# Mutations in a minibinder directed at a response regulator

## Starting design

The starting design is a helical minibinder of 87 residues, modelled against a response regulator from the Bacteroidota/Chlorobiota group.

Target sequence: MSKAKILIVEDDNMLCTVFEMFLEELGYEHCGTVASGEDALTHLENKQPNLILMDIHLKGKIDGIETAKLILEKYNIPIIYISGDSDVNTAIRAVLKNTYGFMTKPVYKDSLELNIEFALHKHNLINN

Starting binder: MEIKELMKLVEKNKYLDEIDKELFLRQLKAFEKIEKNGKAEEYKELIEELKKLGEEKEAEYGAEWLAYYNRKAFEEFIDELEKIVDQ

The predicted pose of the binder on its target:
Amino acid sequence: MSKAKILIVEDDNMLCTVFEMFLEELGYEHCGTVASGEDALTHLENKQPNLILMDIHLKGKIDGIETAKLILEKYNIPIIYISGDSDVNTAIRAVLKNTYGFMTKPVYKDSLELNIEFALHKHNLINN
Amino acid sequence: MEIKELMKLVEKNKYLDEIDKELFLRQLKAFEKIEKNGKAEEYKELIEELKKLGEEKEAEYGAEWLAYYNRKAFEEFIDELEKIVDQ
Repeated sequence: MSKAKILIVEDDNMLCTVFEMFLEELGYEHCGTVASGEDALTHLENKQPNLILMDIHLKGKIDGIETAKLILEKYNIPIIYISGDSDVNTAIRAVLKNTYGFMTKPVYKDSLELNIEFALHKHNLINN
Repeated sequence: MEIKELMKLVEKNKYLDEIDKELFLRQLKAFEKIEKNGKAEEYKELIEELKKLGEEKEAEYGAEWLAYYNRKAFEEFIDELEKIVDQ
């Protein structure tokens, strides 16, 4: 069975490399990596993943929360949010809608696989 | 990945706390029942089990459960399941 297609939205180059390595080792298809919310929206017009890994803190014009809001207006794609060691996690969780997961940095490979697989099962159960 | 394999990953994960493990395992057990049966009764049982789990965590952890970062996703999942049953 082919593994899911994953889009990475993250502007830290070293973290992108780590996520891409984890996806390869775990057997997921790398759908793309973009560094901004604007680029994520453009990517989705051309190629849709099965799941999005979304860093909350993006440096472009829109952050990860606003990016996710815009994506969910048009697409039914599960999003897993990734956040730094900020204590704002509680406030962020209070405003996030249709969250399929939330991970804090550092992200470990086994935890990433677990969260991706759980989110995919949850999404399938809701939509089928 | 098969749900039973995913359950093993949850049990082996060194980074999950007790709240995370219990939430994942109970939901996965219910997912397995629904995938095999697909009946509305199984969704109702899942909804009741998840609501009881939420009540248990609130009673056990209080403010920690209210601040728990996946609580919102957990509660939204229950709402989605209720919509399916109410069709």

Below, residues numbered 89 or higher belong to the target, and lower numbers to the binder. Helices 1 and 2 of the binder lie along a target helix, with Leu6, Val10, Phe24, Leu28 and Phe31 covering Leu114 and Phe118. In the intervening loop, Asn13 hydrogen-bonds to Ser111 and Tyr15 rests against Tyr108. Helix 4 runs from Arg93 to Ile126.

All structures and outcomes are computed, not measured in an assay. Each trial is compared with the parent sequence, the best design up to that point.

## Trial 1: Ile3Phe and Leu9His

Ile3Phe with Leu9His is predicted to make binding no different. In helix 1, Phe3 keeps the contact with His121, while position 9 moves from Glu113 to Leu114. The binder shifts, and Leu6 trades Leu114 for His121, suggesting that contacts are rearranged without net benefit.

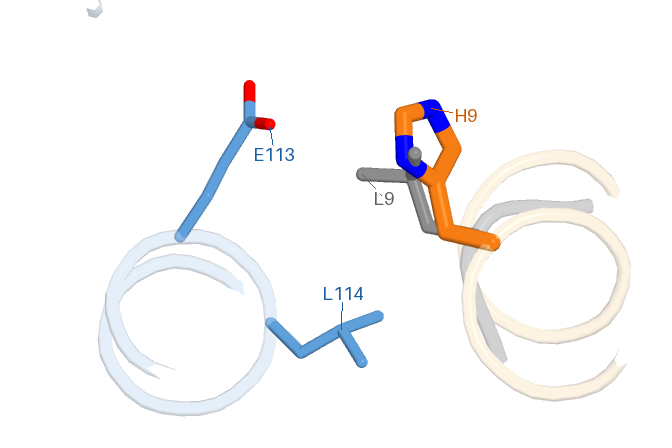
Leu9His beside Glu113 and Leu114, with the old side chain in gray, the new one in orange and target residues in blue. Throughout, dashed lines are the polar contacts of just the one model drawn; the text follows the consensus of the predictions, so the two can differ.

## Trial 2: Phe24Val

Relative to the parent sequence, Phe24Val seems to leave predicted complex formation unaffected. Phe24 in helix 2 spans Leu114 and Phe118, whereas the smaller valine reaches only Phe118. The pose changes, and new contacts from helix 3 to Thr99 and Ile126 may compensate.

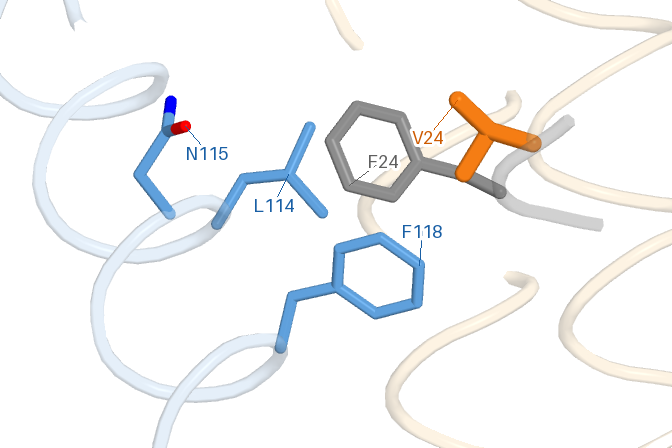
Phe24Val with target Leu114, Asn115 and Phe118.

## Trial 3: Phe77Arg

Predicted affinity for the Phe77Arg variant goes down. Phe77 in helix 4 sits against Lys122, Leu125 and Ile126, and the variant cannot be placed reliably. A positive charge probably suits this largely nonpolar patch poorly, especially beside a lysine.

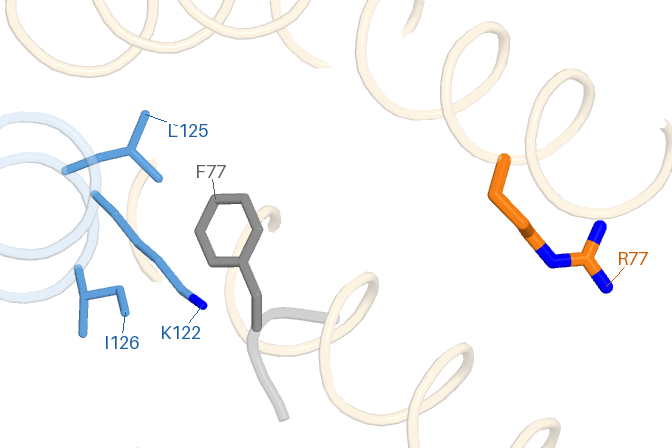
Phe77Arg, with the variant laid onto the earlier design's pose, near target Lys122, Leu125 and Ile126.

## Trial 4: Tyr68Ser

If Tyr68Ser is applied to the binder, binding is expected to stay flat. Tyr68 in helix 4 makes a backbone hydrogen bond to Arg93, while serine has no lasting contact. Glu76 also loses Lys97 and Asn98, so these helix 4 interactions appear to contribute little.

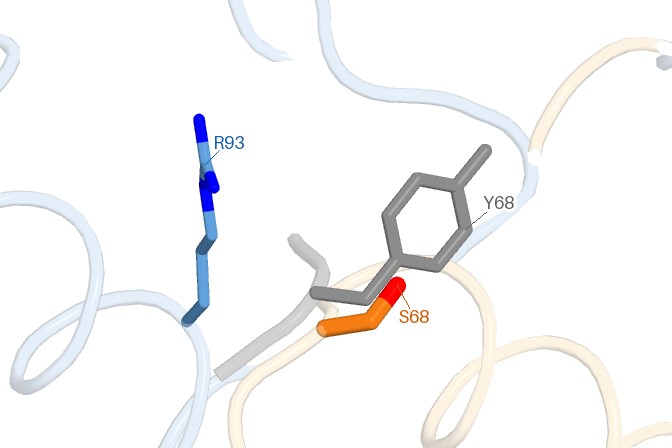
Tyr68Ser with target Arg93.

## Trial 5: Tyr15His

If Tyr15His is engineered into this binder, the target is predicted to find it a much tighter partner. His15 retains the loop's contact with Tyr108 and adds a hydrogen bond to Asp110. The binder repositions: Lys14 gains a backbone hydrogen bond to Asp110, Leu9 reaches Leu114, and Tyr43 meets Ile126.

The compact imidazole can both lie against an aromatic ring and donate a hydrogen bond to a carboxylate, which plausibly anchors the loop. This variant becomes the parent sequence.

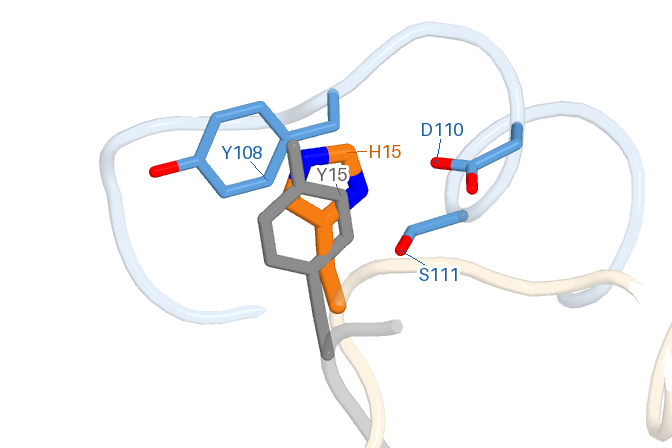
Tyr15His with target Tyr108, Asp110 and Ser111.

## Trial 6: Met1Arg and Phe31Trp

Met1Arg with Phe31Trp makes predicted binding much weaker. At the N-terminus, Arg1 adds salt bridges to Glu113 and Glu117. In helix 2, Trp31 adds His121 to its contacts with Phe118, Lys122 and Leu125. However, Leu50 and Lys51 leave Leu96 and Thr99. The larger ring may displace helix 3, although neither mutation is tested alone.

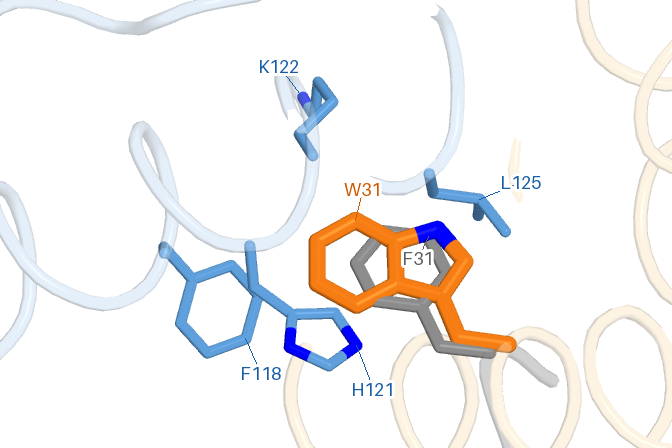
Phe31Trp with target Phe118, His121, Lys122 and Leu125.

## Trial 7: Ile3Leu and Asn13Tyr

Compared with the parent sequence, Ile3Leu with Asn13Tyr seems to strongly disfavor complex formation in the model. Leu3 still touches His121. Tyr13 gives up the hydrogen bond to Ser111 and lies against Asp110 and Leu114, while Lys14 loses its bond to Asp110. Disruption of the loop's polar contacts is a likely cause, though Ile3Leu may contribute.

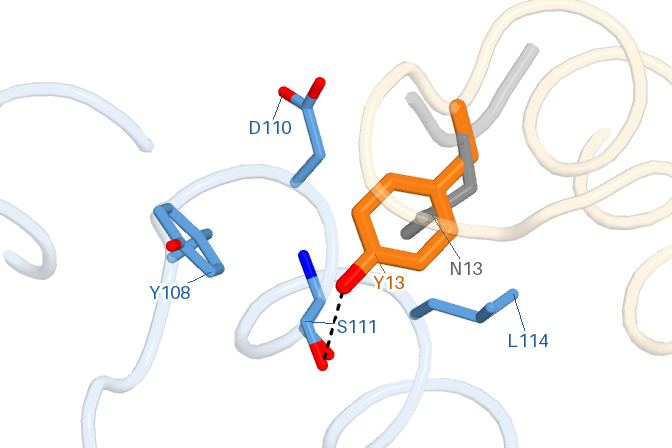
Asn13Tyr with target Tyr108, Asp110, Ser111 and Leu114.

## Trial 8: Phe24Leu and Leu66Tyr

Predicted affinity for the variant carrying Phe24Leu and Leu66Tyr falls sharply. Leu24 keeps Phe118 but loses Leu114. In helix 4, Leu66 contacts Asn89 and Arg93, whereas tyrosine only grazes Arg93. The binder shifts, breaking the bond from Lys14 to Asp110. Since valine at 24 is tolerated in the starting design, the smaller side chain need not be responsible.

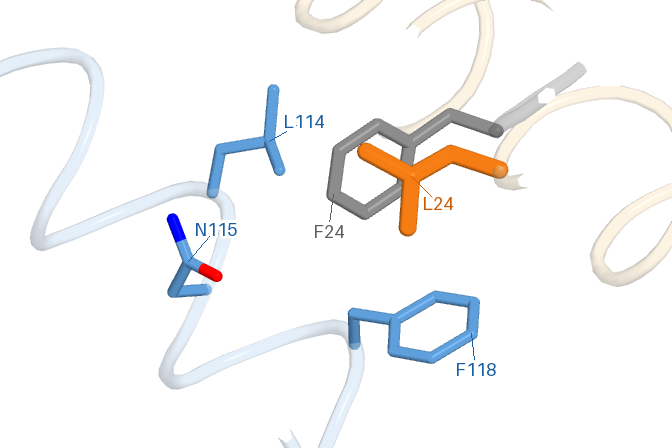
Phe24Leu with target Leu114, Asn115 and Phe118.

## Trial 9: Lys12Asp and His15Leu

If Lys12Asp and His15Leu are applied together, binding is expected to drop steeply. Lys12 in helix 1 has no persistent target contact, while His15 engages Tyr108 and Asp110. The variant has no dependable placement. Leucine cannot replace the histidine's hydrogen bond, and Asp12 adds negative charge near an acidic surface, so either could be at fault.

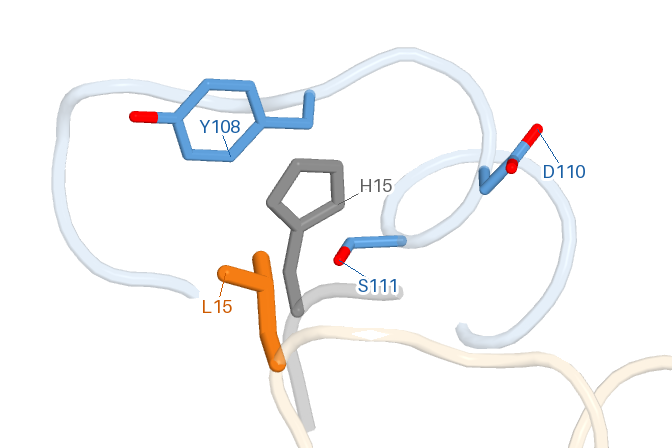
His15Leu with target Tyr108, Asp110 and Ser111.

## Trial 10: Leu53Met and Glu64Gln

With Leu53Met and Glu64Gln engineered into the binder, the target is predicted to find it a tighter partner. Neither position 53 in helix 3 nor position 64 in helix 4 touches the target consistently, before or after, so contacts do not explain the gain. Altered packing within the binder or removal of a negative charge might matter. Both mutations enter the parent sequence.

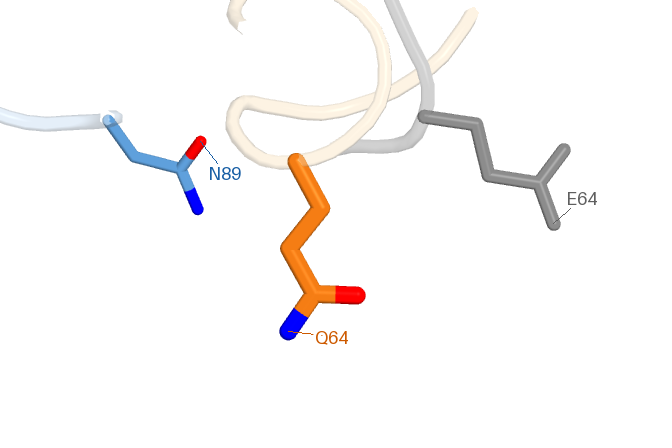
Glu64Gln with target Asn89.

## Trial 11: Gln27Met and Gly54Val

Gln27Met with Gly54Val is computed to make binding much weaker. Met27 in helix 2 preserves the contact with Phe118. In helix 3, Gly54 only brushes Leu96, while valine presses against Leu96 and Lys97. Tyr43 and Ile47 lose Lys122 and Ile126, respectively. The added bulk may lever helix 3 away, but the two mutations are not separated.

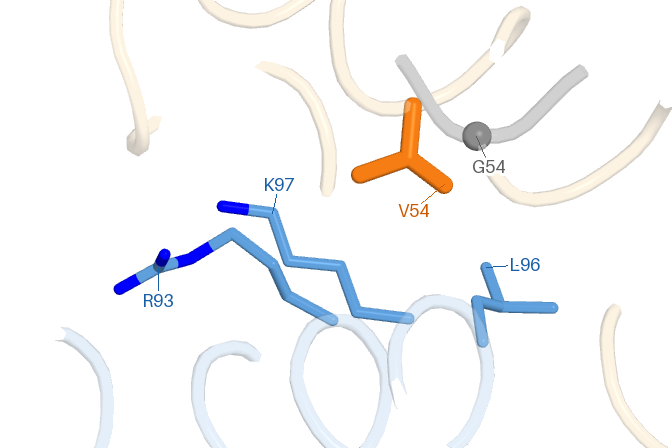
Gly54Val with target Arg93, Leu96 and Lys97.

## Trial 12: Leu6Tyr and Leu16Val

Relative to the parent sequence, Leu6Tyr with Leu16Val is predicted to strongly disfavor complex formation. Leu6 in helix 1 fits against Glu117 and Phe118, and Leu16 in the loop lightly touches Leu114. The variant's position on the target is uncertain. Tyrosine may crowd the interface, or the branched valine may reshape the loop.

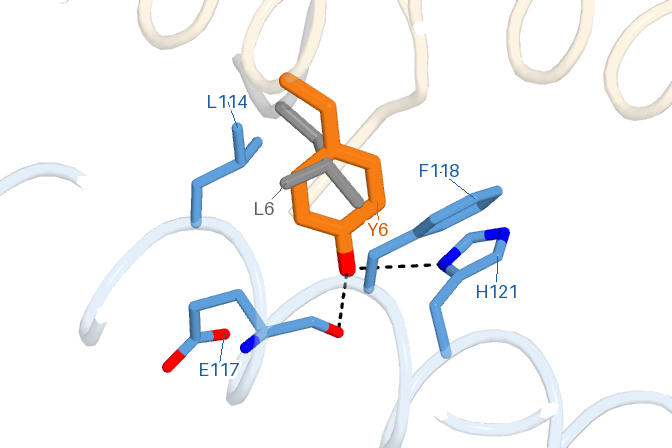
Leu6Tyr with target Leu114, Glu117, Phe118 and His121.

## Trial 13: His15Asp

Predicted affinity for the His15Asp variant goes down markedly. Aspartate still touches Tyr108 but hydrogen-bonds to Ser111 in place of Asp110, and Lys14 also lets go of Asp110. Repulsion between the carboxylates is a plausible cause. Taken with the tyrosine and leucine variants, this suggests that position 15 benefits from a compact hydrogen-bond donor.

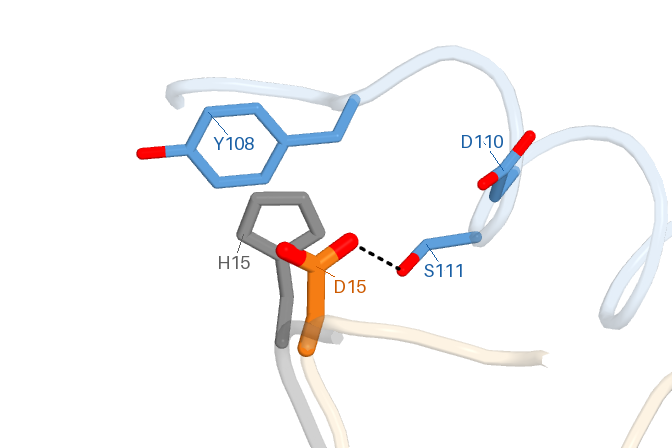
His15Asp with target Tyr108, Asp110 and Ser111.

## Trial 14: Phe24Gln and Glu35Arg

If Phe24Gln and Glu35Arg are applied to helix 2, modelled binding goes down substantially. Gln24 retains Phe118 but not Leu114, and Arg35 only skims His121, to which glutamate hydrogen-bonds. The pose moves, separating Val10 from Leu114 and Asn13 from Ser111. Both a polar group on the hydrophobic patch and the charge reversal could be costly.

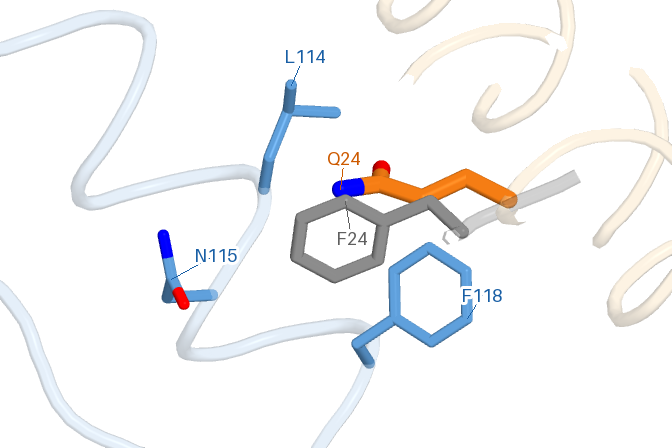
Phe24Gln with target Leu114, Asn115 and Phe118.

## Trial 15: Gln64Asn

If Gln64Asn is engineered into this binder, the target is expected to find it a looser partner. Neither amide makes a sustained target contact, leaving the loss unexplained at the interface. Asparagine is generally less favorable in helices and may destabilize helix 4. Because both residues are neutral, charge alone seems insufficient to account for this position's preference.

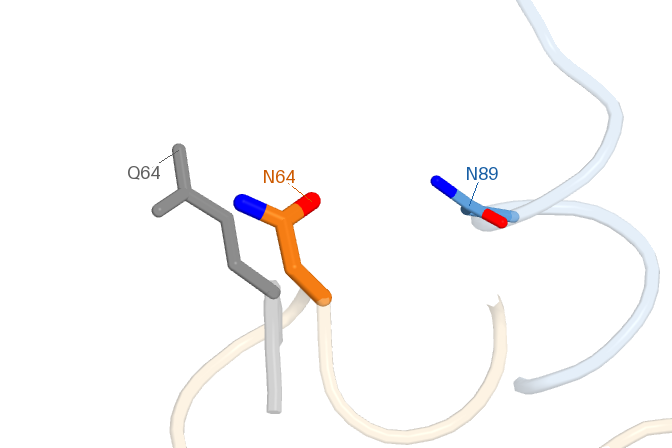
Gln64Asn with target Asn89.

## Trial 16: Glu35Phe

Glu35Phe is predicted to make binding weaker. Phenylalanine exchanges the hydrogen bond to His121 for contact with Leu125 and Ile126. Meanwhile, Phe31 loses Phe118 and Ile34 loses Leu125. The new hydrophobic contact apparently comes at the expense of its neighbors in helix 2.

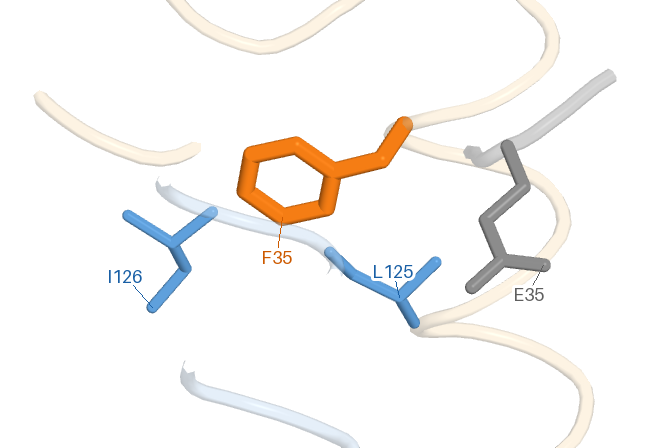
Glu35Phe, with the old binder laid onto the new pose, near target Leu125 and Ile126.

## Trial 17: Leu9Val

Against the parent sequence, Leu9Val seems to strongly disfavor predicted complex formation. Valine touches Glu113 and Leu114 just as leucine does, so local contacts offer no explanation. Farther away, Ile34, Tyr43 and Ile47 lose Leu125, Lys122 and Ile126, respectively. A shorter, β-branched residue may alter how helix 1 seats the binder.

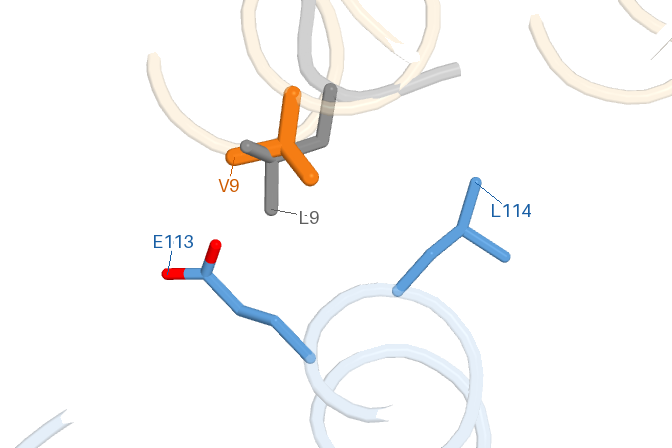
Leu9Val with target Glu113 and Leu114.

## Trial 18: Phe31His

Predicted affinity for the Phe31His variant stays about the same. Histidine keeps the contacts with Phe118, Lys122 and Leu125 and adds a hydrogen bond to His121. Met1 and Glu35 lose their own bonds to His121, which may cancel the benefit. The parent sequence retains Phe31.

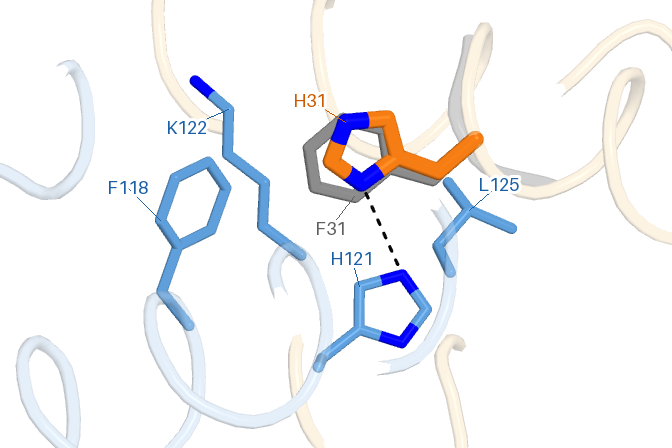
Phe31His with target Phe118, His121, Lys122 and Leu125.

## Trial 19: Ala40Ser

If Ala40Ser is applied to the binder, binding is predicted to stay flat. Both small side chains make only marginal contact with Leu125 from helix 3, so the hydroxyl probably has little to gain or disturb. Ala40 is retained.

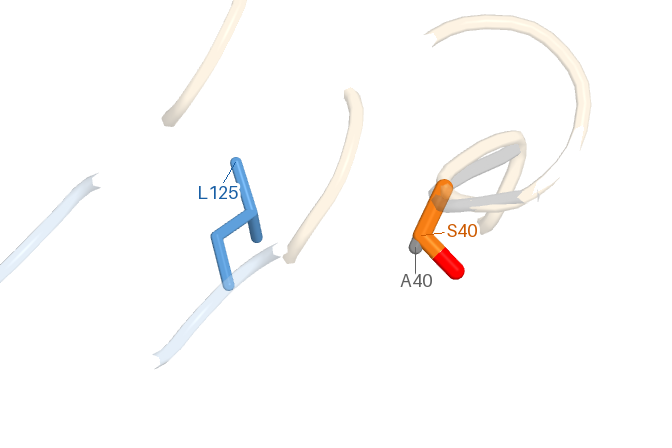
Ala40Ser with target Leu125.

## Final design

The best design carries Tyr15His, Leu53Met and Glu64Gln. Its predicted binding is far stronger than that of the starting design, and its interface is modelled with confidence.

Final binder: MEIKELMKLVEKNKHLDEIDKELFLRQLKAFEKIEKNGKAEEYKELIEELKKMGEEKEAEYGAQWLAYYNRKAFEEFIDELEKIVDQ

Helix 3 now lies against the target, with Tyr43 and Ile47 at Ile126, Leu50 at Leu96, and Glu58 forming salt bridges to Arg93 and Lys97. Helix 4 touches Ile92 through Leu66 and Asn70.

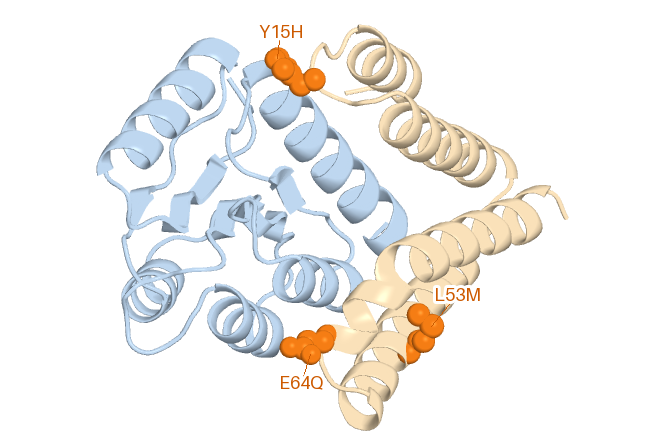
The final complex, with the target in pale blue, the binder in pale orange and side chains that differ from the start as orange spheres.

## What the target wants from a binder

The predictions favor a polar loop anchored at Asp110 and Ser111. Histidine is the best residue tried at position 15, touching Tyr108 while bonding to Asp110, with support from Asn13 and the Lys14 backbone. Aspartate at 15 is strongly disfavored, as are the paired mutations that include Leu15 or Tyr13.

Along Leu114, Phe118 and Leu125, the favored designs present nonpolar side chains: Leu6, Leu9, Val10, Phe24, Leu28, Phe31 and Ile34. Leucine is much preferred to valine at 9. Position 31 accepts histidine, and 24 accepts valine in the starting design. Glutamate at 35, bonded to His121, is preferred to phenylalanine. Away from direct contact, the predictions favor Met53 together with Gln64, and glutamine over asparagine at 64.

They argue against arginine at 77 in the starting pose, and for caution with extra bulk at 6, 31, 54 and 66, although those enlargements are tested only in pairs. Added contacts often accompany weaker predicted binding when the loop or helix 3 loses its hold.